The target is a ferroxidase from Bilateria.

Target sequence: MFMIPVQLYEKVCGETMENLCETIEHLLEEKYPSEFDVSLSNGVLTIQLGQYGTYVINKQTPNRQIWLSSPVSGPKRYDYSNGHWVYSHDKTCLDELLSKEFSNILNQSVTIVSLPFCES

Starting minibinder: SLRVYSPNQLVWLGVAQRKADILMRKIRNGEDVSRSKRLLRAEYEFVREDFPDYAEGFWQKIKSYLQ

Co-folded model of the target and the binder:
């Protein structure tokens, strides 16, 4: 894995965090307007889902990574590669994990896209 | 040793501590702990890798709960 320049990292990580915050906020407001909470502050995205637990997603600039703590699947560290945030051990993307887990939690099909250029 | 961690590093250490707190609460309440132990073991492996100076003290705090 080749470390990207810090300027590119800050751009794509910042876009990722803002897009995830907005997307998940909208998703939860449609169905759970007062039960759950989403906040983004100082590069830390916190998603509180009551009995289902809390997701923490934060930027880690020294490693050029996004770190995830999932209440379902545990911790993962993602590297940026070709428009995607990729977990090196199994090659899965951050978007795929979040889509799968939120679909199970909310009992409906959910597709979460963190970067508009990560399709295909 | 005494080390200064960045705010984002402190967030991650806080995540690990919260996983430990959850396990301890479940043990006190007699709840099923199998997933909480697995998640805490996974958090500890990352703590050991990325925060080695912190990891030994953390292990001493949690090891009896993982037995």
């Amino acid at each position: 894995m080749f470390m990207i320049p810090v300027q590119l990292y800050e751009k794509v990580c910042g876009e990722t965090m803002e897009n995830l915050c907005e997307t998940i906020e909208h998703l939860l407001e449609e169905k759970y307007p007062s039960e759950f909470d989403v906040s983004l502050s100082n590069g830390v995205l916190t998603i509180q889902l009551g009995q289902y637990g809390t997701y923490v997603i934060n930027k880690q600039t020294p490693n050029r990574q996004i770190w995830l703590s999932s209440p379902v699947s545990g911790p993962k560290r993602y590297d940026y590669s070709n428009g995607h945030w990729v977990y090196s051990h199994d090659k899965t993307c951050l978007d795929e994990l979040l889509s799968k887990e939120f679909s199970n939690i909310l009992n409906q099909s959910v597709t979460i896209v963190s970067l508009p250029f990560c399709e295909s | 040793s005494l080390r200064v961690y960045s705010p984002n590093q402190l967030v991650w250490l806080g995540v690990a501590q919260r996983k430990a707190d959850i396990l301890m609460r479940k043990i006190r309440n007699g709840e099923d702990v199998s997933r909480s132990k697995r998640l805490l073991r996974a958090e500890y492996e990352f703590v050991r890798e990325d925060f080695p100076d912190y990891a030994e003290g953390f292990w001493q705090k949690i090891k009896s709960y993982l037995q």

All structures and binding outcomes described here are computed, and none has been checked by experiment.

## Variant 1: D50G

D50, on the binder's second helix, rests against target W67 and forms a salt bridge with target R77. Replacing it with glycine is predicted to weaken binding. The variant has no reliable modelled pose, but glycine cannot pair with arginine and tends to loosen a helix, and either could explain the loss.

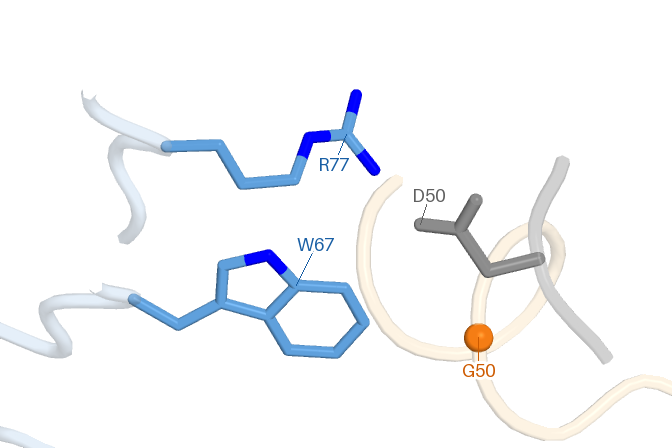
D50G beside target W67 and R77, with the old side chain in gray, the new residue in orange and target residues in blue. Only one of the repeated predictions is pictured each time, with dashes for its possible hydrogen bonds; the description keeps to bonds found in a majority of the models.

## Variant 2: W12F

On the binder's first helix, W12 lies against target W67, L68 and S69. Computed binding goes up with phenylalanine, and W12F enters the parent sequence. F12 keeps those contacts and adds target N58, while binder F46 gains contact with target W67 and a backbone hydrogen bond to R77. The smaller ring may let both helices settle more closely onto the target's strands.

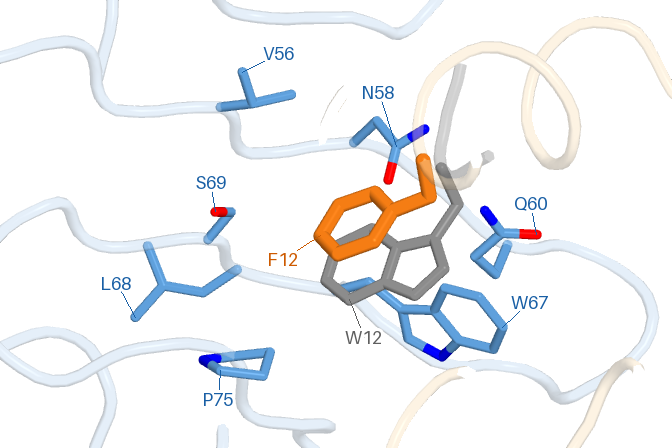
W12F with target N58, W67, L68 and S69.

## Variant 3: R35D/F46Y/F51Y

Binder R35 hydrogen-bonds to the backbone of target P71, F46 sits among target W67, P75, K76 and R77, and the loop residue F51 touches target W67. The triple replacement is strongly disfavored by the calculation, which cannot place the binder with confidence. The charge reversal or a hydroxyl crowded in at position 46 could be responsible, but the effects cannot be separated.

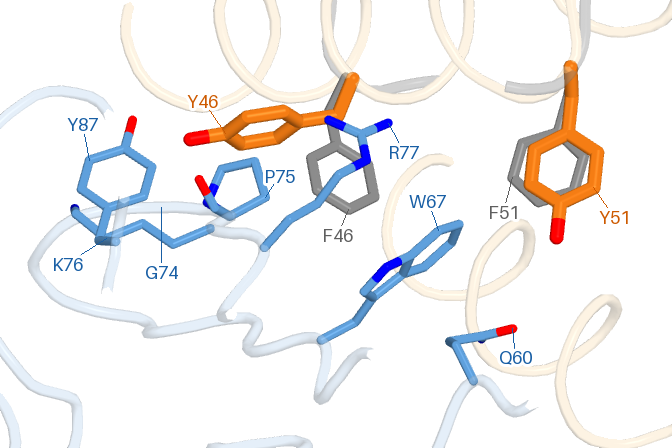
F46Y and F51Y overlaid on the parent pose, near target W67, P75 and R77.

## Variant 4: E49L/D50L

The binder's E49 and D50 both form salt bridges with target R77, and D50 also touches target W67 and hydrogen-bonds to N63. With leucine at both positions, computed binding goes down sharply. No dependable pose emerges. A likely cause is that the target's arginine loses its acidic partners, a role leucine cannot fill.

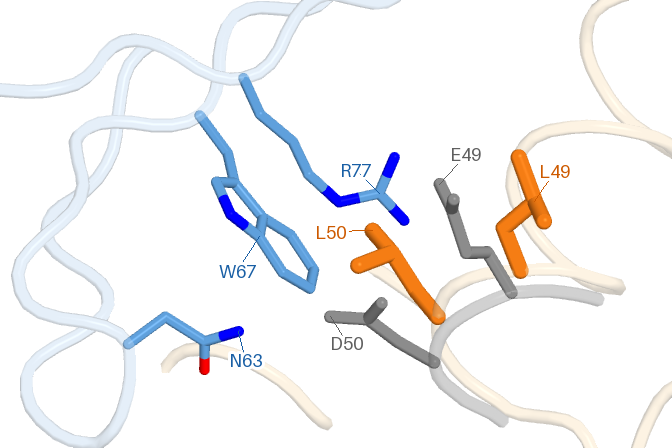
E49L/D50L overlaid on the parent pose, with target N63, W67 and R77.

## Variant 5: A42M/F46E

Binder A42 and F46 both meet target P75, and F46 extends to target W67, K76 and R77. The predicted effect of replacing both is strongly negative, and the binder's position becomes uncertain. Glutamate puts a charge where a ring covered proline and tryptophan, while methionine may be too long for the alanine's space. Either could disrupt the fit.

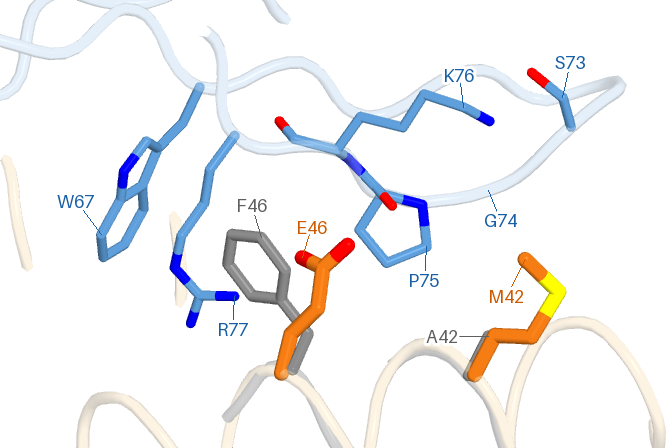
A42M/F46E overlaid on the parent pose, around target W67, P75, K76 and R77.

## Variant 6: E43A

E43, on binder helix 2, hydrogen-bonds to target S69 and leans on P75. The alanine variant is predicted to bind much more weakly. A43 only grazes P75, the bond to S69 is gone, and binder F46 loses its backbone hydrogen bond to target R77. This position seems to need enough length to reach the target, probably with a polar tip.

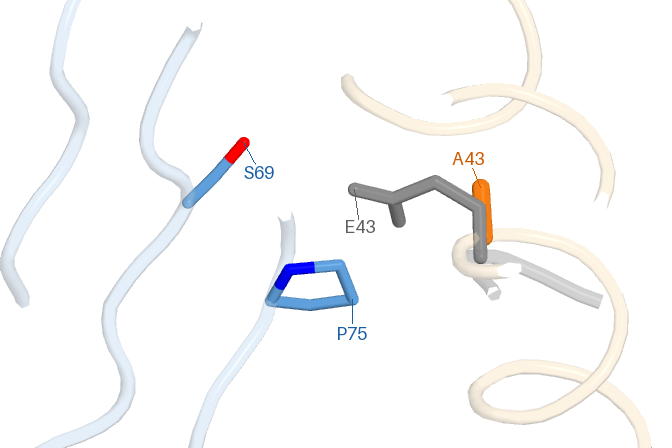
E43A with target S69 and P75.

## Variant 7: N8P

Binder N8, early in helix 1, hydrogen-bonds through its backbone to target N58 and Q60, and also bonds to the backbone of target K59. Proline here is disfavored by the calculation. P8 retains only the N58 bond, and although binder F12 picks up target V56, A42 loses target P75. Proline has no backbone NH and no polar side chain, which plausibly explains the thinner bonding network.

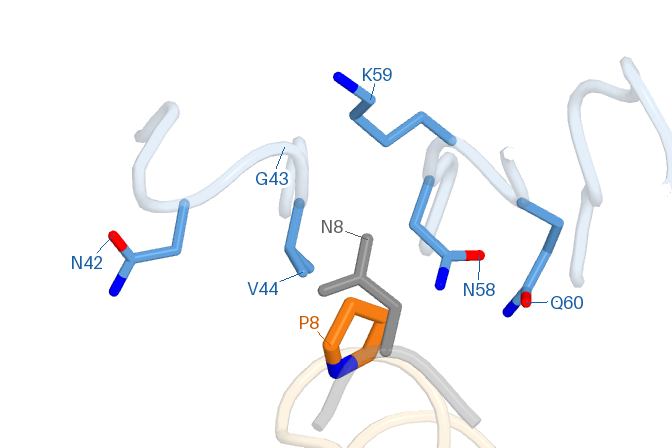
N8P with target N58, K59 and Q60.

## Variant 8: N8Y/E49M

These replacements affect binder N8, bonded to target N58, K59 and Q60, and binder E49, paired with target R77. Together they are predicted to weaken binding greatly. There is no trustworthy pose from which to read new contacts. Tyrosine may be too bulky for the asparagine's site and methionine cannot form a salt bridge, but neither is tested alone.

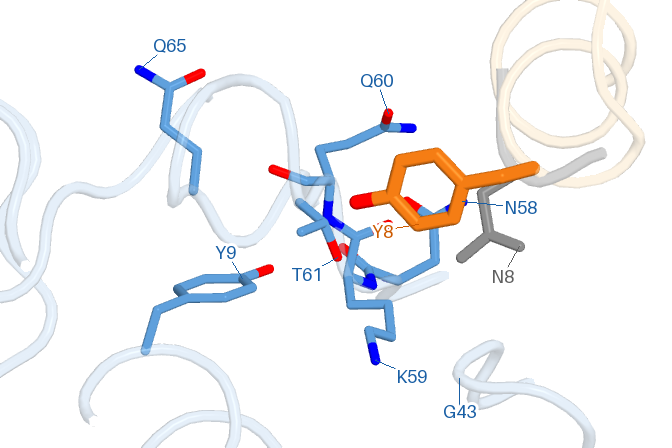
N8Y overlaid on the parent pose, near target N58, K59 and Q60.

## Variant 9: F46I/E49D/D50Y

Binder F46, E49 and D50 all contact target R77, with F46 and D50 also touching target W67. Computed binding goes down steeply when all three are replaced, and the model settles on no clear arrangement. The variant gives up the ring at 46, shortens the acid at 49 and removes the charge at 50, so it probably fits poorly around the arginine.

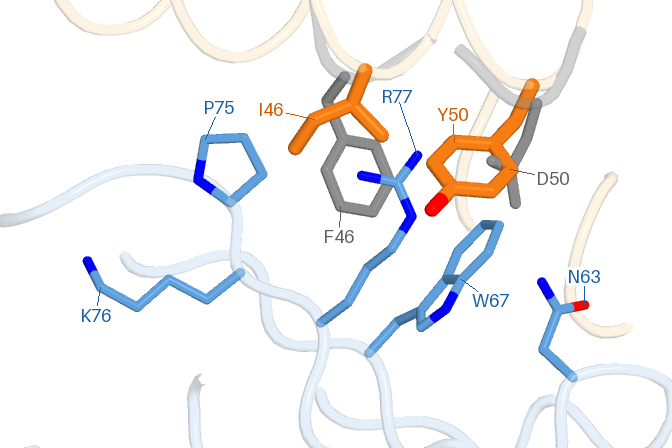
F46I and D50Y overlaid on the parent pose, with target N63, W67, P75 and R77.

## Variant 10: V15A/F51Y

V15 on binder helix 1 touches target V56, and binder F51 touches target W67. The calculation strongly disfavors this pair of replacements. A15 and Y51 keep the same partners, so the contacts do not explain the drop. One possibility is that alanine covers the hydrophobic V56 less completely than valine does.

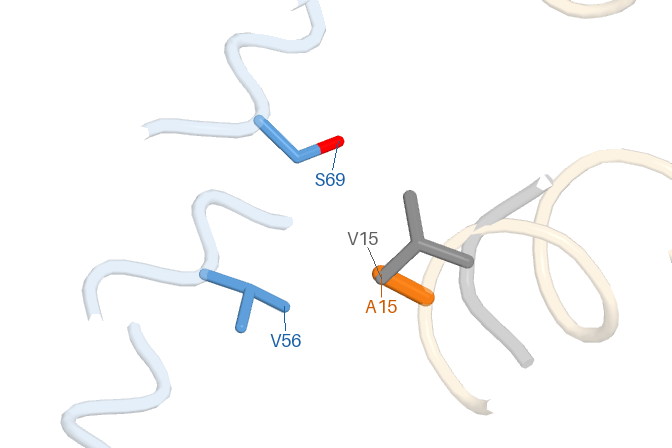
V15A with target V56 and S69.

## Variant 11: N8D

Binder N8, with its bonds to target N58, K59 and Q60, becomes the similarly shaped aspartate. Computed binding is about the same, and the parent sequence keeps asparagine. D8 preserves the backbone bonds to N58 and Q60 but loses the one to K59. That bond therefore looks dispensable, suggesting that the cost of proline lies elsewhere, perhaps in the backbone.

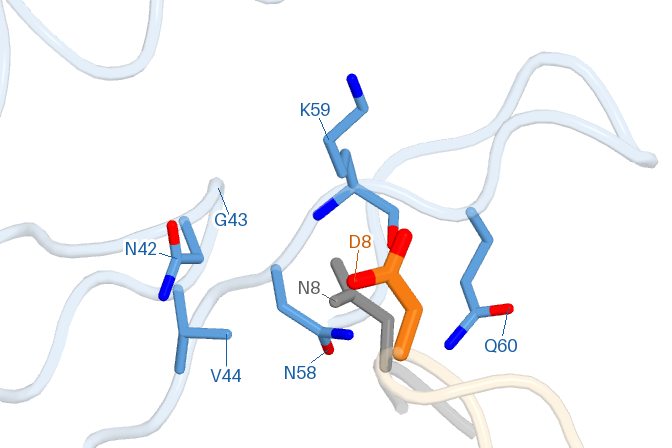
N8D with target N58, K59 and Q60.

## Variant 12: P7K/F51Y

Binder P7, in helix 1, has no steady contact with the target, while F51 lies against target W67. This variant is predicted to bind much more tightly, and both replacements join the parent sequence.

K7 also lacks a steady partner, and Y51 stays on W67. Elsewhere, binder V11 gains contact with target N58 as N8 loses its backbone bond to that residue. These small shifts hardly explain so large a gain. Since F51Y also appears in two disfavored variants, lysine may be helping through helix shape or charge, but no variant isolates it.

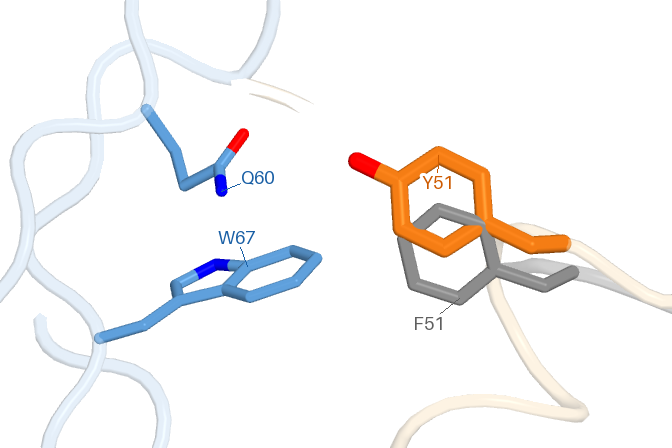
F51Y with target Q60 and W67.

## Variant 13: V11P

Binder V11 now contacts target V44 and N58. Proline in its place has a strongly negative predicted effect, leaving no convincing bound pose. A proline within a helix interrupts backbone hydrogen bonding, so it probably distorts the segment that presents binder N8, F12 and V15.

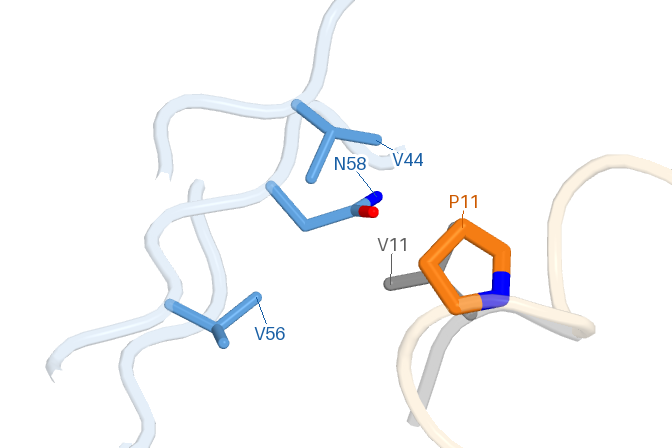
V11P with target V44, V56 and N58.

## Variant 14: F12L/F46W/D50W

Binder F12, F46 and D50 surround target W67. F12 also meets target N58, L68 and S69, and the other two contact target R77. Replacing all three is predicted to weaken binding substantially, and the complex cannot be modelled with confidence. The tryptophans may overcrowd the site, though losing the ring at 12 or the charge at 50 could matter as much.

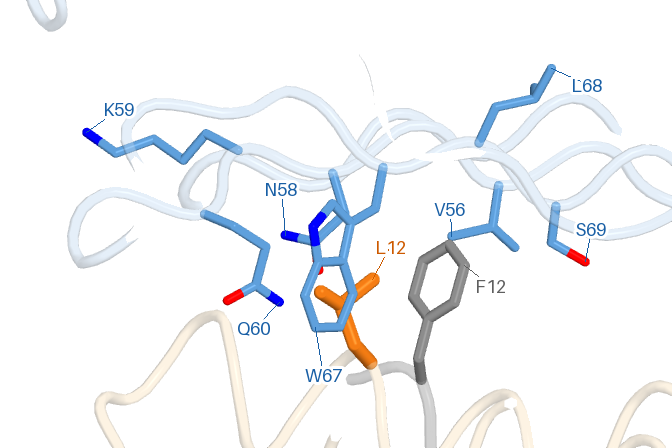
F12L overlaid on the parent pose, with target N58, W67, L68 and S69.

## Variant 15: F12A

Here the only residue replaced is binder F12, which spans target N58, W67, L68 and S69. With alanine, computed binding goes down by a wide margin, and the pose is unresolved. A methyl group cannot cover the surface that a ring does, which suggests that F12 is a central anchor. Its advantage over tryptophan probably reflects fit, since shrinking it this far is costly.

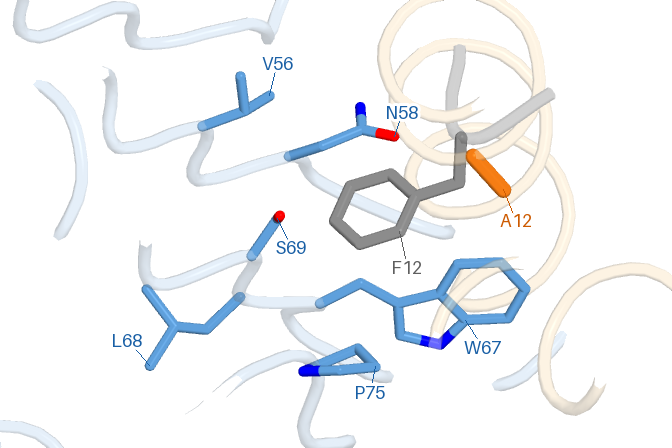
F12A overlaid on the parent pose, with target N58, W67, L68 and S69.

## Variant 16: E43Y

Binder E43 still bonds to target S69 and touches P75. Tyrosine is favored by the calculation and is carried into the parent sequence. Y43 keeps a hydrogen bond to S69 while lying across target S69, G74 and P75, and binder L39 now reaches target S73. Some packing is lost: binder V11 with target N58, F46 with K76, and E49 with R77. Tyrosine appears to supply the reach and polar tip that alanine lacks, with a broader surface than glutamate.

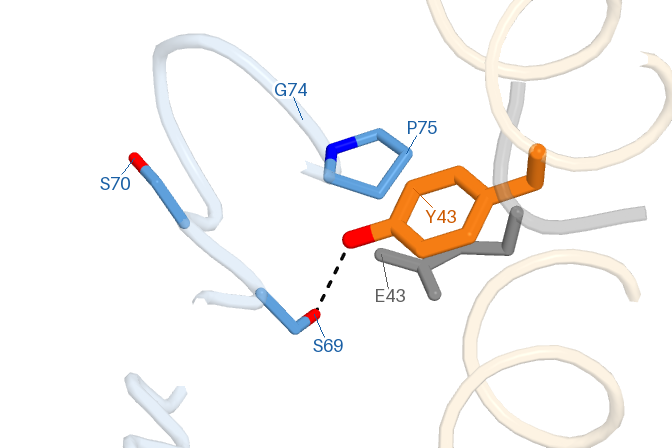
E43Y with target S69, S70, G74 and P75.

## Variant 17: V11I/K19M/Y51F

In the parent sequence, V11 touches target V44, K19 hydrogen-bonds to the backbone of target T54, and Y51 rests on target W67. The predicted effect of the three replacements is positive, and all are kept.

I11 stays on V44, the restored F51 stays on W67, and M19 only brushes target S69 and P71. Isoleucine may cover V44 better, and methionine removes a charge from the interface, but the credit cannot be assigned. The hydroxyl at position 51 does not appear essential.

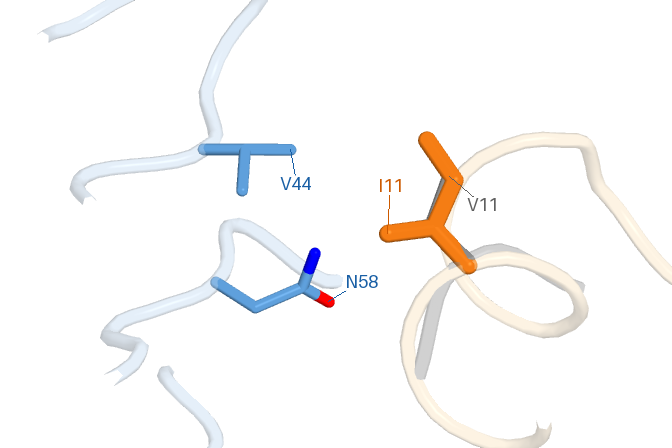
V11I with target V44 and N58.

## Variant 18: R35Q

Binder R35 hydrogen-bonds to the backbone of P71 in a target loop. Glutamine leaves computed binding essentially unchanged, so the parent sequence retains arginine. Q35 bonds instead to the backbone of target V72, suggesting that a neutral polar side chain can serve here as well as a positive one.

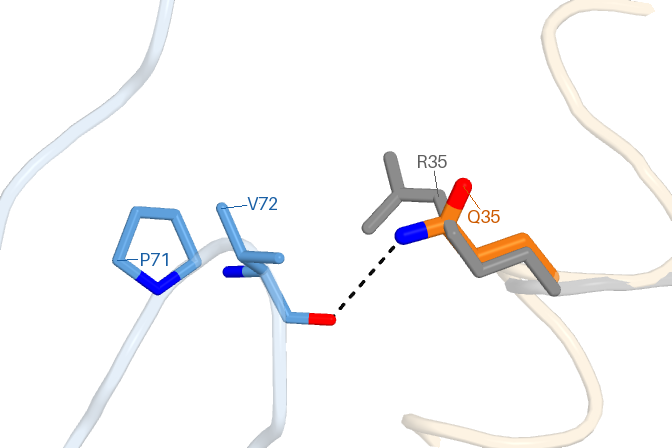
R35Q with target P71 and V72.

## The final design and what the predictions favor

The best design is variant 17, which differs from the start by P7K/V11I/W12F/K19M/E43Y. It is predicted to bind much more tightly than the starting minibinder, and its interface is modelled with confidence.

Final sequence: SLRVYSKNQLIFLGVAQRMADILMRKIRNGEDVSRSKRLLRAYYEFVREDFPDYAEGFWQKIKSYLQ

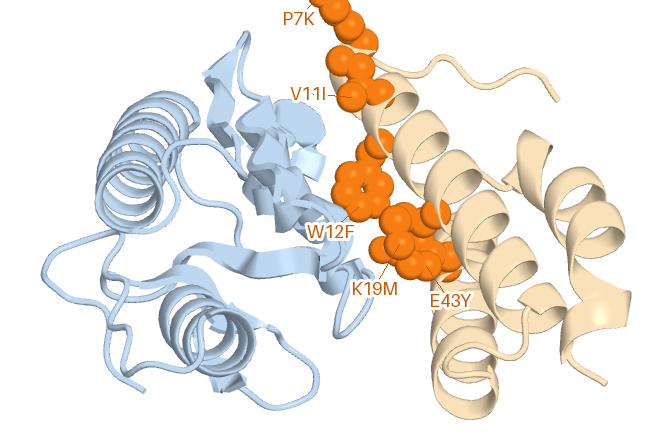
The final complex, with the target in pale blue, the binder in pale orange and side chains that differ from the start as orange spheres.

The predictions favor a binder that covers target W67, S69 and P75 with aromatic rings. At binder position 12, phenylalanine is preferred to tryptophan and strongly preferred to alanine. Position 43 does best with tyrosine, which both lies along the target's G74 and P75 and bonds to S69. F46 bridges target W67, P75 and R77, and every variant replacing it is disfavored, although each carries other changes too. Position 51 contacts W67 as either phenylalanine or tyrosine.

Around these rings, the calculation favors aspartate at binder position 50, opposite target R77. The best design also has branched hydrophobic residues at 11 and 15 against target V44 and V56, and a small alanine at 42 against target P75. The polar edges allow some choice, with asparagine or aspartate at 8 and arginine or glutamine at 35. Binder K7 and M19 belong to favored combinations, but their individual value is unknown.

The predictions argue against proline at binder positions 8 and 11, against cutting 12 or 43 down to alanine, and against removing the acid at 50. Added bulk at 8, 42 or 46 and a smaller residue at 15 also deserve caution, though that evidence comes only from combined replacements.